# Tuning an antibody Fv against a Planctomycetaceae 8-oxo-dGTP diphosphatase

The target, 8-oxo-dGTP diphosphatase: MQIIGISLVEHENCYVVGIRPEGAVLAGFAEFPGGKQLLPESTSETAVRECREETGLQVEALRLLHQEQFTYEHGEVLLDFWQCKLVDGQSPDSLQAPWKWIPRNELDSYSFPPANAVVLEQIRISTPVD

The starting Fv, with heavy and light chains each numbered sequentially: VH: EVQLQQSGPELVKPGASVKISCKASGYIFPEYLENWVKQSHGKSLEWIGNILTFNDKISYNQKFKGKATLTVDKSSTTAYMELRSLTSEDSAVYYCTRLLLILLYDEYWGQGTTLTVSS VL: DIVMTQSHKFMSTSVGDRVSITCKASQDIEKYLAWYQQKPGQSPKLLIYSARVRYTGVPDRFTGSGSGTDFTFTISSVQAEDLAVYYCQQDYSKNVTFGGGTKLEIK

Co-folded model of the target and the binder:
């Protein structure tokens, strides 16, 4: 079984997203920070660790927003999507390239991996402010 | 876990063709980016091309257009590279690599296939 | 094509030393730079992606830095098992290219 922790880092109605550059392999594809679990850590600890390593941001995991499971011939892949926020004192401007703050209402203009479809819809329909 | 298994070593005559396979065990994942890489003895790695199974788009390094043909059998999750009109310059180790479209940086490598073109 | 240049083809060092390997891109590739390790008889293994991020399970003695055109890969305290060829690679463009490699020899 392969277990993956993904951090959905929200700040001021924007999310941390990585976008493949124009002209690159998978141009325009988007992703959230994340990676493979390193036991004995939990998937929330995976999401926090991978976010720090990839984006430079220190975040706190708030809740498991969604879990996706794929069953293959000889195993399973589990994706845990954790809603996260910046820890107190972490500046949003510390976000390291190539990661970007993308407004919630612009997320659907990007091509994410298929496994993100449910969580993207959850983000989209939960828009509380105009 | 995902493991990529490549077909075994090949010893062939100049002018022949060879087809190298790359099969993922434990994964049936419909959307991935399959790459092929050449490494001649004492030389660096050269990217040959890729196939994106999402839309079946194939991209080749211009150096390998006409030399390599990339295909995928989606029902068996097996990728293939055919090399034609072989010369001694095609003798190398060939690697397949695969990016599963779950994480855009998490890649897997095959063990390599040694091709020897000898008269 | 984006040319990736590793100016040193060979480097000799001792266990415990700090070693740095450089890579220069022929154009600005931002941070789309990876470092691979290839030990004798093995396939390449990803160590660093996005110029600085260690791949899962890679020891912290391996670090990467740089952006734009100039990149550095550093082993803070070389160990005997680090005998390998190290390659940089860019995927900023569709035509992926590798550096020529730097062979690290351990005394």
């Amino acid at each position: 079984m392969q277990i993956i922790g993904i951090s959905l880092v929200e700040h001021e109605n924007c999310y941390v997203v990585g976008i493949r550059p124009e002209g690159a392999v998978l141009a325009g594809f988007a992703e959230f920070p994340g990676g493979k679990q390193l036991l004995p850590e939990s998937t929330s600890e995976t999401a926090v660790r991978e976010c720090r390593e990839e984006t430079g941001l220190q975040v706190e995991a708030l809740r498991l927003l969604h879990q996706e499971q794929f069953t293959y011939e000889h195993g399973e892949v589990l994706l845990d999507f954790w809603q996260c926020k910046l820890v107190d004192g972490q500046s949003p401007d510390s976000l390291q390239a190539p990661w970007k703050w993308i407004p919630r209402n612009e997320l659907d203009s990007y091509s994410f991996p298929p496994a993100n479809a449910v969580v993207l819809e959850q983000i989209r329909i939960s828009t509380p402010v105009d | 876990e995902v493991q990529l298994q490549q077909s075994g070593p090949e010893l062939v005559k100049p002018g022949a063709s060879v087809k190298i396979s790359c099969k993922a065990s434990g994964y049936i994942f419909p959307e991935y980016l399959e790459n092929w890489v050449k490494q001649s003895h004492g030389k660096s790695l050269e990217w040959i091309g890729n196939i994106l199974t999402f839309n079946d788009k194939i991209s080749y390094n211009q150096k390998f257009k006409g030399k390599a043909t990339l295909t995928v059998d989606k029902s068996s999750t097996t990728a293939y590279m055919e090399l034609r009109s072989l010369t001694s310059e095609d003798s190398a180790v060939y690697y397949c690599t695969r990016l599963l479209l779950i994480l855009l940086y998490d890649e897997y490598w095959g063990q390599g296939t040694t091709l020897t073109v000898s008269s | 094509d984006i040319v990736m240049t590793q100016s040193h083809k060979f480097m000799s060092t001792s266990v415990g030393d700090r070693v740095s390997i450089t890579c220069k891109a022929s154009q600005d590739i931002e941070k789309y730079l990876a470092w691979y390790q290839q030990k004798p008889g093995q396939s390449p293994k990803l160590l660093i992606y996005s110029a600085r991020v260690r791949y899962t399970g890679v020891p912290d003695r391996f670090t990467g830095s740089g952006s734009g055109t100039d990149f550095t890969f550093t082993i803070s305290s070389v160990q005997a098992e680090d005998l390998a060829v190290y390659y940089c690679q860019q995927d900023y463009s569709k035509n992926v290219t590798f550096g020529g490699g730097t062979k690290l020899e351990i005394k």

All structures and effects described here are computed predictions, unverified by experiment.

## Heavy CDR3 and the surrounding loops

Heavy Tyr108 to Ser is likely neutral for binding, relative to the starting design. The CDR3 tyrosine hydrogen bonds to target Gln2 and Lys36, while serine makes no lasting contact. Those bonds therefore seem to add little, as often happens when water can replace a polar partner. The starting design remains the running best.

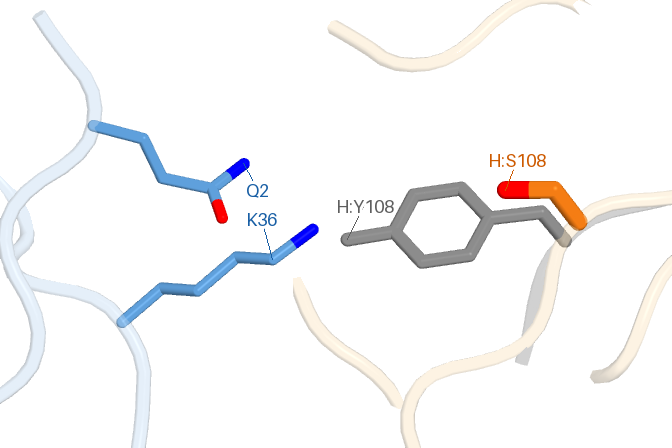
Heavy Tyr108 to Ser beside target Gln2 and Lys36, with the old side chain gray, the new one orange and target residues blue. Only one of the repeated predictions is pictured each time, with dashes for its possible hydrogen bonds; the description keeps to bonds found in a majority of the models.

With heavy Tyr27 to Phe, heavy Leu33 to Ile and light Tyr92 to Phe, the binder is expected to bind less tightly. In heavy CDR1, residue 27 goes from resting against target Tyr72 to grazing it, and residue 33 keeps target Leu26 but loses Val25. Either ring at light 92 meets target Pro21. Looser CDR1 packing is a plausible cause, though no substitution is isolated.

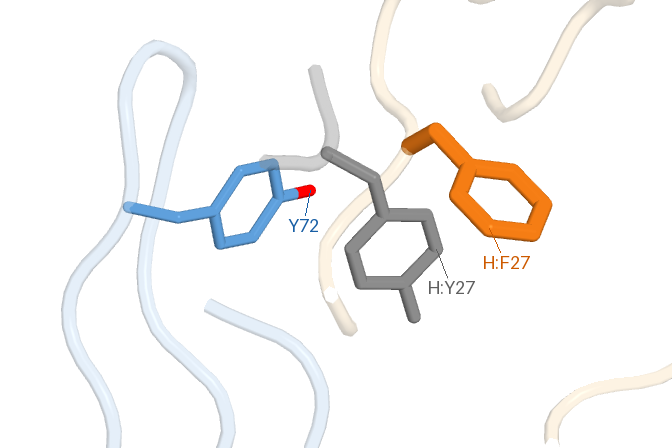
Heavy Tyr27 to Phe near target Tyr72, with the old binder overlaid on the new pose.

For the mutant combining heavy Tyr105 to Arg with light Arg52 to Ser, predicted affinity declines. Heavy Arg105 keeps the hydrogen bond to the target Gly34 backbone and adds salt bridges to target Glu31 and Glu54. In light CDR2, however, serine gives up hydrogen bonds to target Gln96 and the backbone of Glu53 and Glu54. That loss may outweigh the new charge pairs, or arginine may be costly to bury.

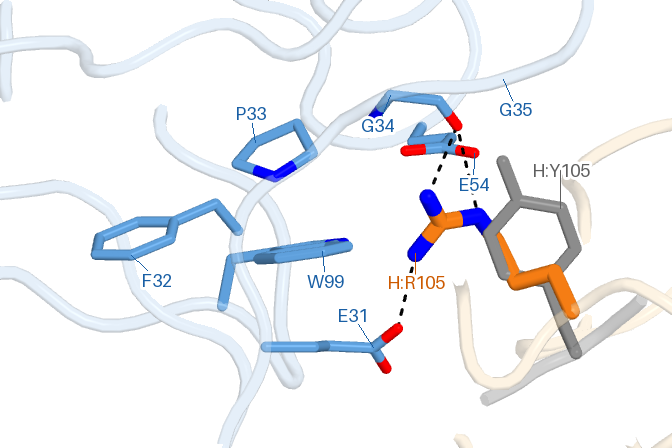
Heavy Tyr105 to Arg among target Glu31, Gly34, Glu54 and Trp99.

## The surface around target Glu54 and Lys36

Judged against the running best, light Tyr49 to His with light Lys94 to Phe confers diminished binding in the model. The framework tyrosine hydrogen bonds to target Glu54, whereas the smaller histidine has no stable partner. Light Phe94 preserves the backbone bond to target Gly23 and contact with Ala24, and adds Val25. That makes the lost Glu54 contact the likelier culprit.

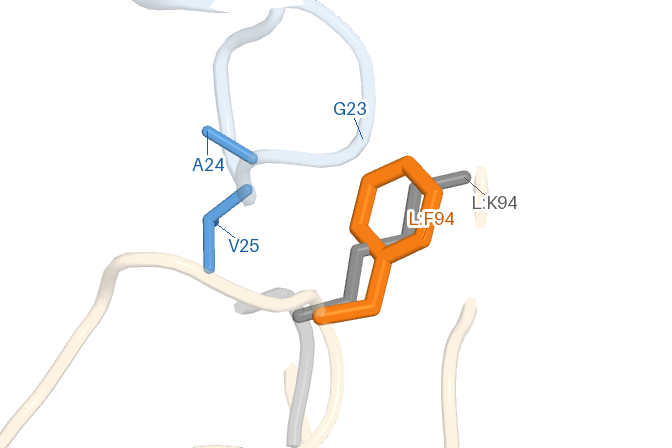
Light Lys94 to Phe beside target Gly23, Ala24 and Val25.

Light Tyr55 to Trp is likely detrimental to binding, relative to the running best. This CDR2 tyrosine only brushes target Lys36, and tryptophan finds no steady contact. Meanwhile, light Thr56 loses target Leu38 and heavy Tyr108 loses its bond to target Gln2, suggesting that the larger ring disturbs its surroundings.

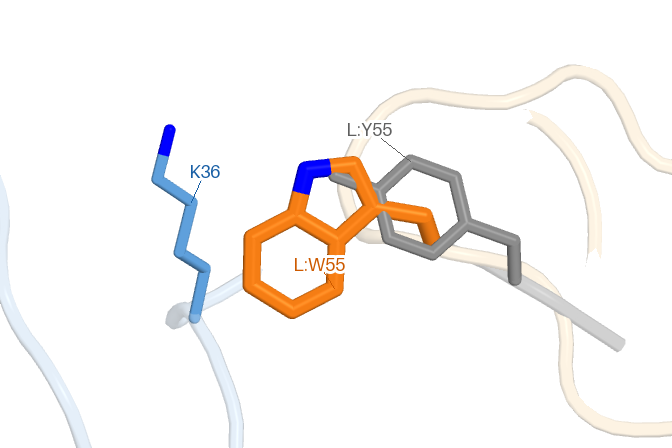
Light Tyr55 to Trp near target Lys36.

With heavy Asp106 to Glu, the binder is expected to bind less tightly. Both acids lie against target Lys36 and form a salt bridge with it, so the contacts do not explain the result. Glutamate's extra flexibility may make the same interaction costlier.

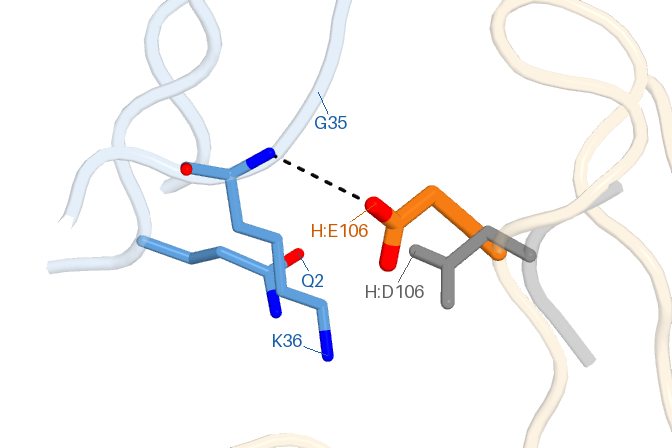
Heavy Asp106 to Glu with target Gln2, Gly35 and Lys36.

## Heavy CDR1 and light CDR3

For the mutant carrying heavy Ile28 to Thr, Phe29 to Tyr and Glu31 to Asp, predicted affinity improves. Heavy Tyr29 keeps its ring against target Phe70 and gains a hydrogen bond to the target Ala115 backbone. Heavy 28 still skims target Tyr72, and heavy 31 stays on target Pro114, now joined by heavy Leu101. The added hydroxyl is an attractive explanation, but the credit cannot be divided. All three substitutions enter the running best.

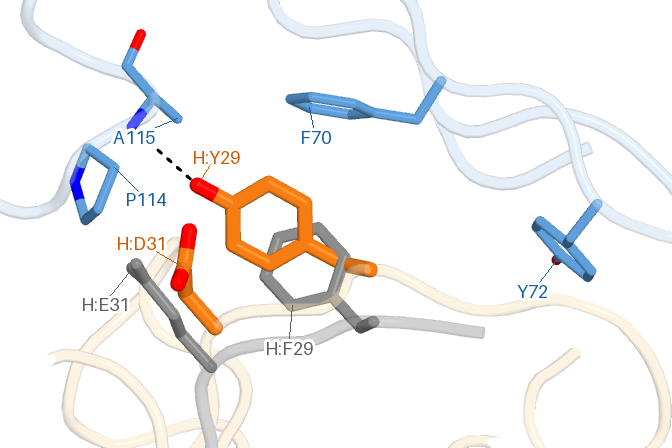
Heavy Phe29 to Tyr and Glu31 to Asp with target Phe70, Tyr72, Pro114 and Ala115.

Judged against that design, light Asn95 to Pro confers improved predicted binding and is carried forward. Neither residue steadily touches the target, so the effect is probably indirect: proline restricts the backbone and may stabilize light CDR3 beside heavy CDR3. Heavy Leu99 gains target Leu26, heavy Leu101 shifts from target Leu26 to target Phe29, and the heavy Leu104 backbone now bonds to target Arg20.

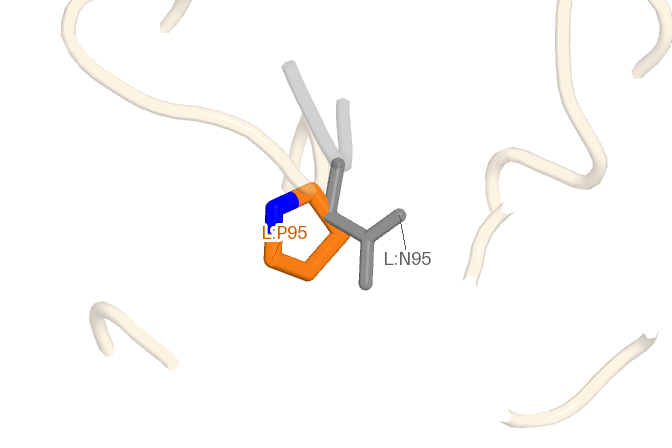
Light Asn95 to Pro, with no target residue close enough to draw.

## The hydrophobic tip of heavy CDR3

Heavy Thr28 to Val, heavy Ile102 to Tyr and light Asp91 to Gln are together likely detrimental, relative to the running best. Heavy 28 and light 91 make only marginal contact before and after. Heavy 102 keeps target Leu79 but trades Phe70 for Ile4 and Val77. Heavy Leu99 and Leu101 also lose their recently gained contacts, so the bulkier ring may be displacing the loop.

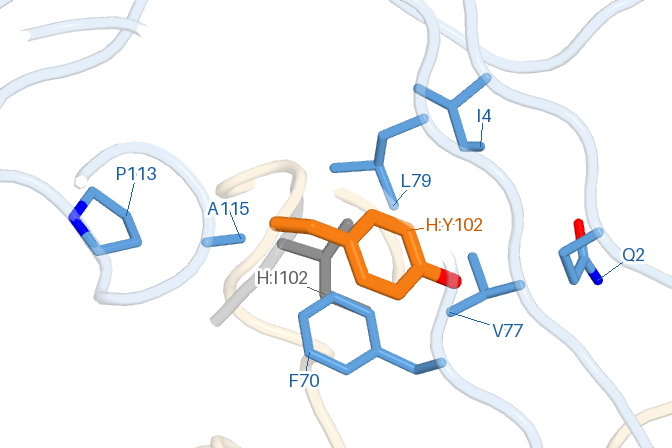
Heavy Ile102 to Tyr among target Ile4, Phe70, Val77 and Leu79.

With heavy Ile102 to Tyr, Leu104 to Val and Asp106 to Val, the binder is expected to bind far less tightly. Heavy Leu104 nestles against target Leu26, Glu31 and Pro113, with its backbone bonded to Arg20, while the shorter valine meets only target Ile4. Heavy Val106 cannot form the salt bridge to target Lys36, and heavy Tyr102 keeps target Phe70 but loses Leu79. Losing packing and charge pairing together could explain the large drop.

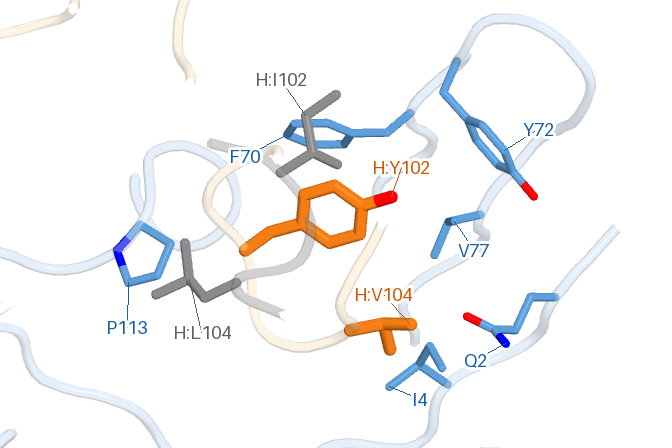
Heavy Leu104 to Val and Ile102 to Tyr near target Ile4, Phe70 and Pro113, with the old binder overlaid on the new pose.

For the mutant with heavy Tyr27 to Ser, heavy Leu104 to Ile and light Arg52 to Lys, computed affinity falls sharply. Serine gives up the ring's packing against target Tyr72 and Val77. Isoleucine retains leucine's neighbors but loses the backbone bond to target Arg20. Lysine still bonds to target Gln96 but not the Glu53 and Glu54 backbone, perhaps because it lacks arginine's broad spread of donors. Any of these losses could contribute.

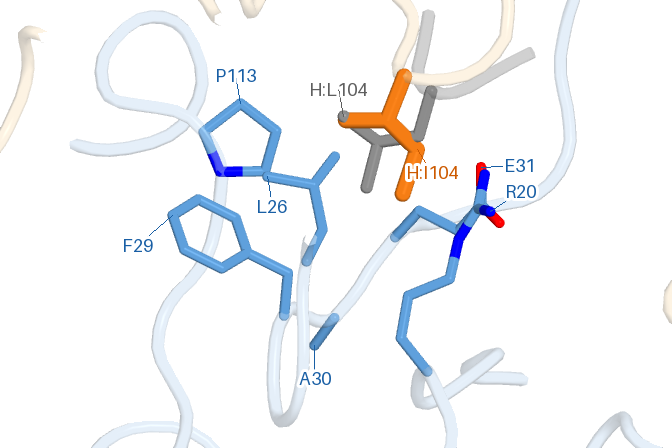
Heavy Leu104 to Ile among target Arg20, Leu26, Glu31 and Pro113.

## The CDR2 loops and their neighbors

Judged against the running best, light Val53 to Asn confers essentially no change in predicted binding and is not kept. Both side chains lean on target Glu54, so this position seems to accept a small residue, polar or not.

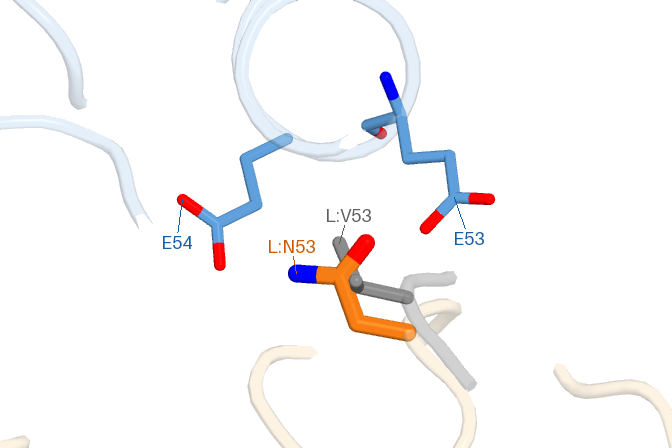
Light Val53 to Asn beside target Glu53 and Glu54.

Heavy Asn50 to Glu is likely detrimental to binding, relative to the running best. Either residue only grazes target Val25, but heavy Leu33 loses that valine and heavy Leu104 loses its backbone bond to target Arg20. A charge probably sits poorly beside this nonpolar patch.

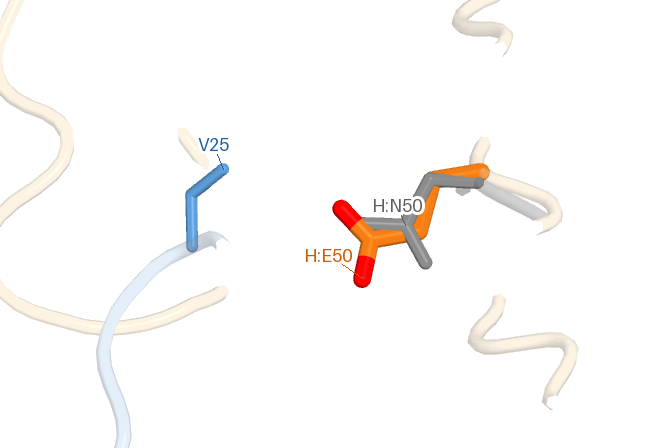
Heavy Asn50 to Glu near target Val25.

With light Lys31 to Val and light Tyr49 to Trp, the binder is expected to bind more tightly, and both join the running best. In CDR1, lysine hardly reaches target Ala97, whereas valine fits against Ala97 and Pro98. Tryptophan replaces the hydrogen bond to target Glu54 with packing, and light Arg52 switches a bond from the backbone of target Glu53 to that of Ala97. Alongside the histidine mutant, this suggests that reaching Glu54 matters more than hydrogen bonding to it, although valine could account for the gain.

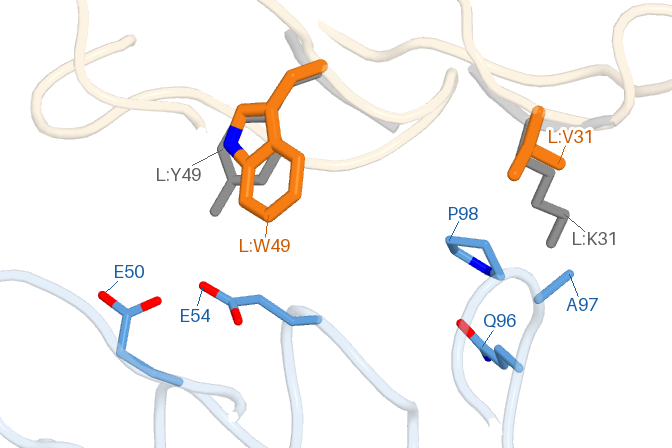
Light Lys31 to Val and Tyr49 to Trp with target Glu54, Gln96, Ala97 and Pro98.

## Heavy CDR1 alongside heavy CDR3

For the mutant with heavy Asp31 to Arg, Leu33 to Ser and Tyr105 to Leu, predicted affinity declines steeply. Serine loses target Val25, and leucine has no hydroxyl to offer the target Gly34 backbone. Arginine stays against target Pro114, but heavy Phe54 and Leu101 lose that proline. The damage may be spread across several sites.

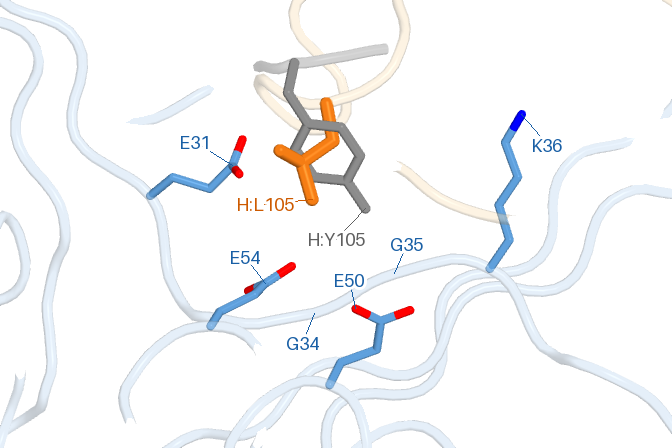
Heavy Tyr105 to Leu near target Glu31, Gly34 and Glu54.

## The whole interface

The overall best design carries heavy Thr28, Tyr29 and Asp31 with light Val31, Trp49 and Pro95. It is predicted to bind far better than the start, with a confidently modelled interface, although the bond from heavy Tyr29 to target Ala115 no longer appears.

Its sequence: VH: EVQLQQSGPELVKPGASVKISCKASGYTYPDYLENWVKQSHGKSLEWIGNILTFNDKISYNQKFKGKATLTVDKSSTTAYMELRSLTSEDSAVYYCTRLLLILLYDEYWGQGTTLTVSS VL: DIVMTQSHKFMSTSVGDRVSITCKASQDIEVYLAWYQQKPGQSPKLLIWSARVRYTGVPDRFTGSGSGTDFTFTISSVQAEDLAVYYCQQDYSKPVTFGGGTKLEIK

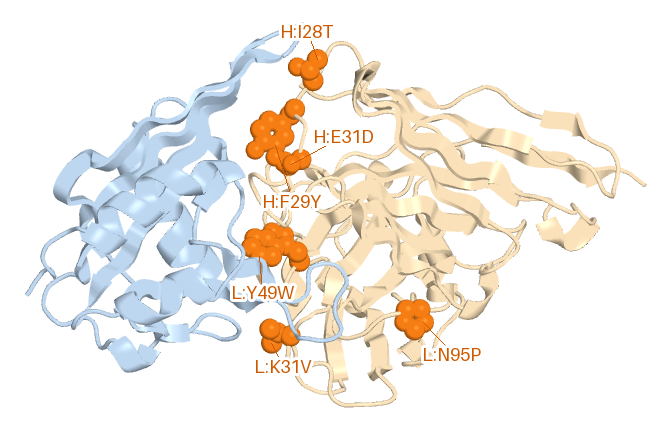
The final complex, with the target pale blue, the binder pale orange and side chains that differ from the start as orange spheres.

The predictions favor an aliphatic heavy CDR3 tip, Leu101 through Leu104, covering target Ile4, Leu26, Phe29, Leu79, Pro113 and Pro114. Beside it, they favor heavy Tyr105 bonding to the target Gly34 backbone and the short acid heavy Asp106 pairing with target Lys36. Heavy CDR1 does best with tyrosines at 27 and 29 against target Tyr72 and Phe70, and leucine at 33 against target Val25 and Leu26.

On the light chain, they favor a small hydrophobe at 31, a large aromatic at 49, arginine at 52 and proline at 95. Heavy 108 and light 53 appear tolerant.

Single substitutions argue against glutamate at heavy 50 or 106 and tryptophan at light 55. Combined mutants, where blame is less certain, argue against shrinking heavy 27 or 33, tyrosine at heavy 102 and beta-branching at heavy 104.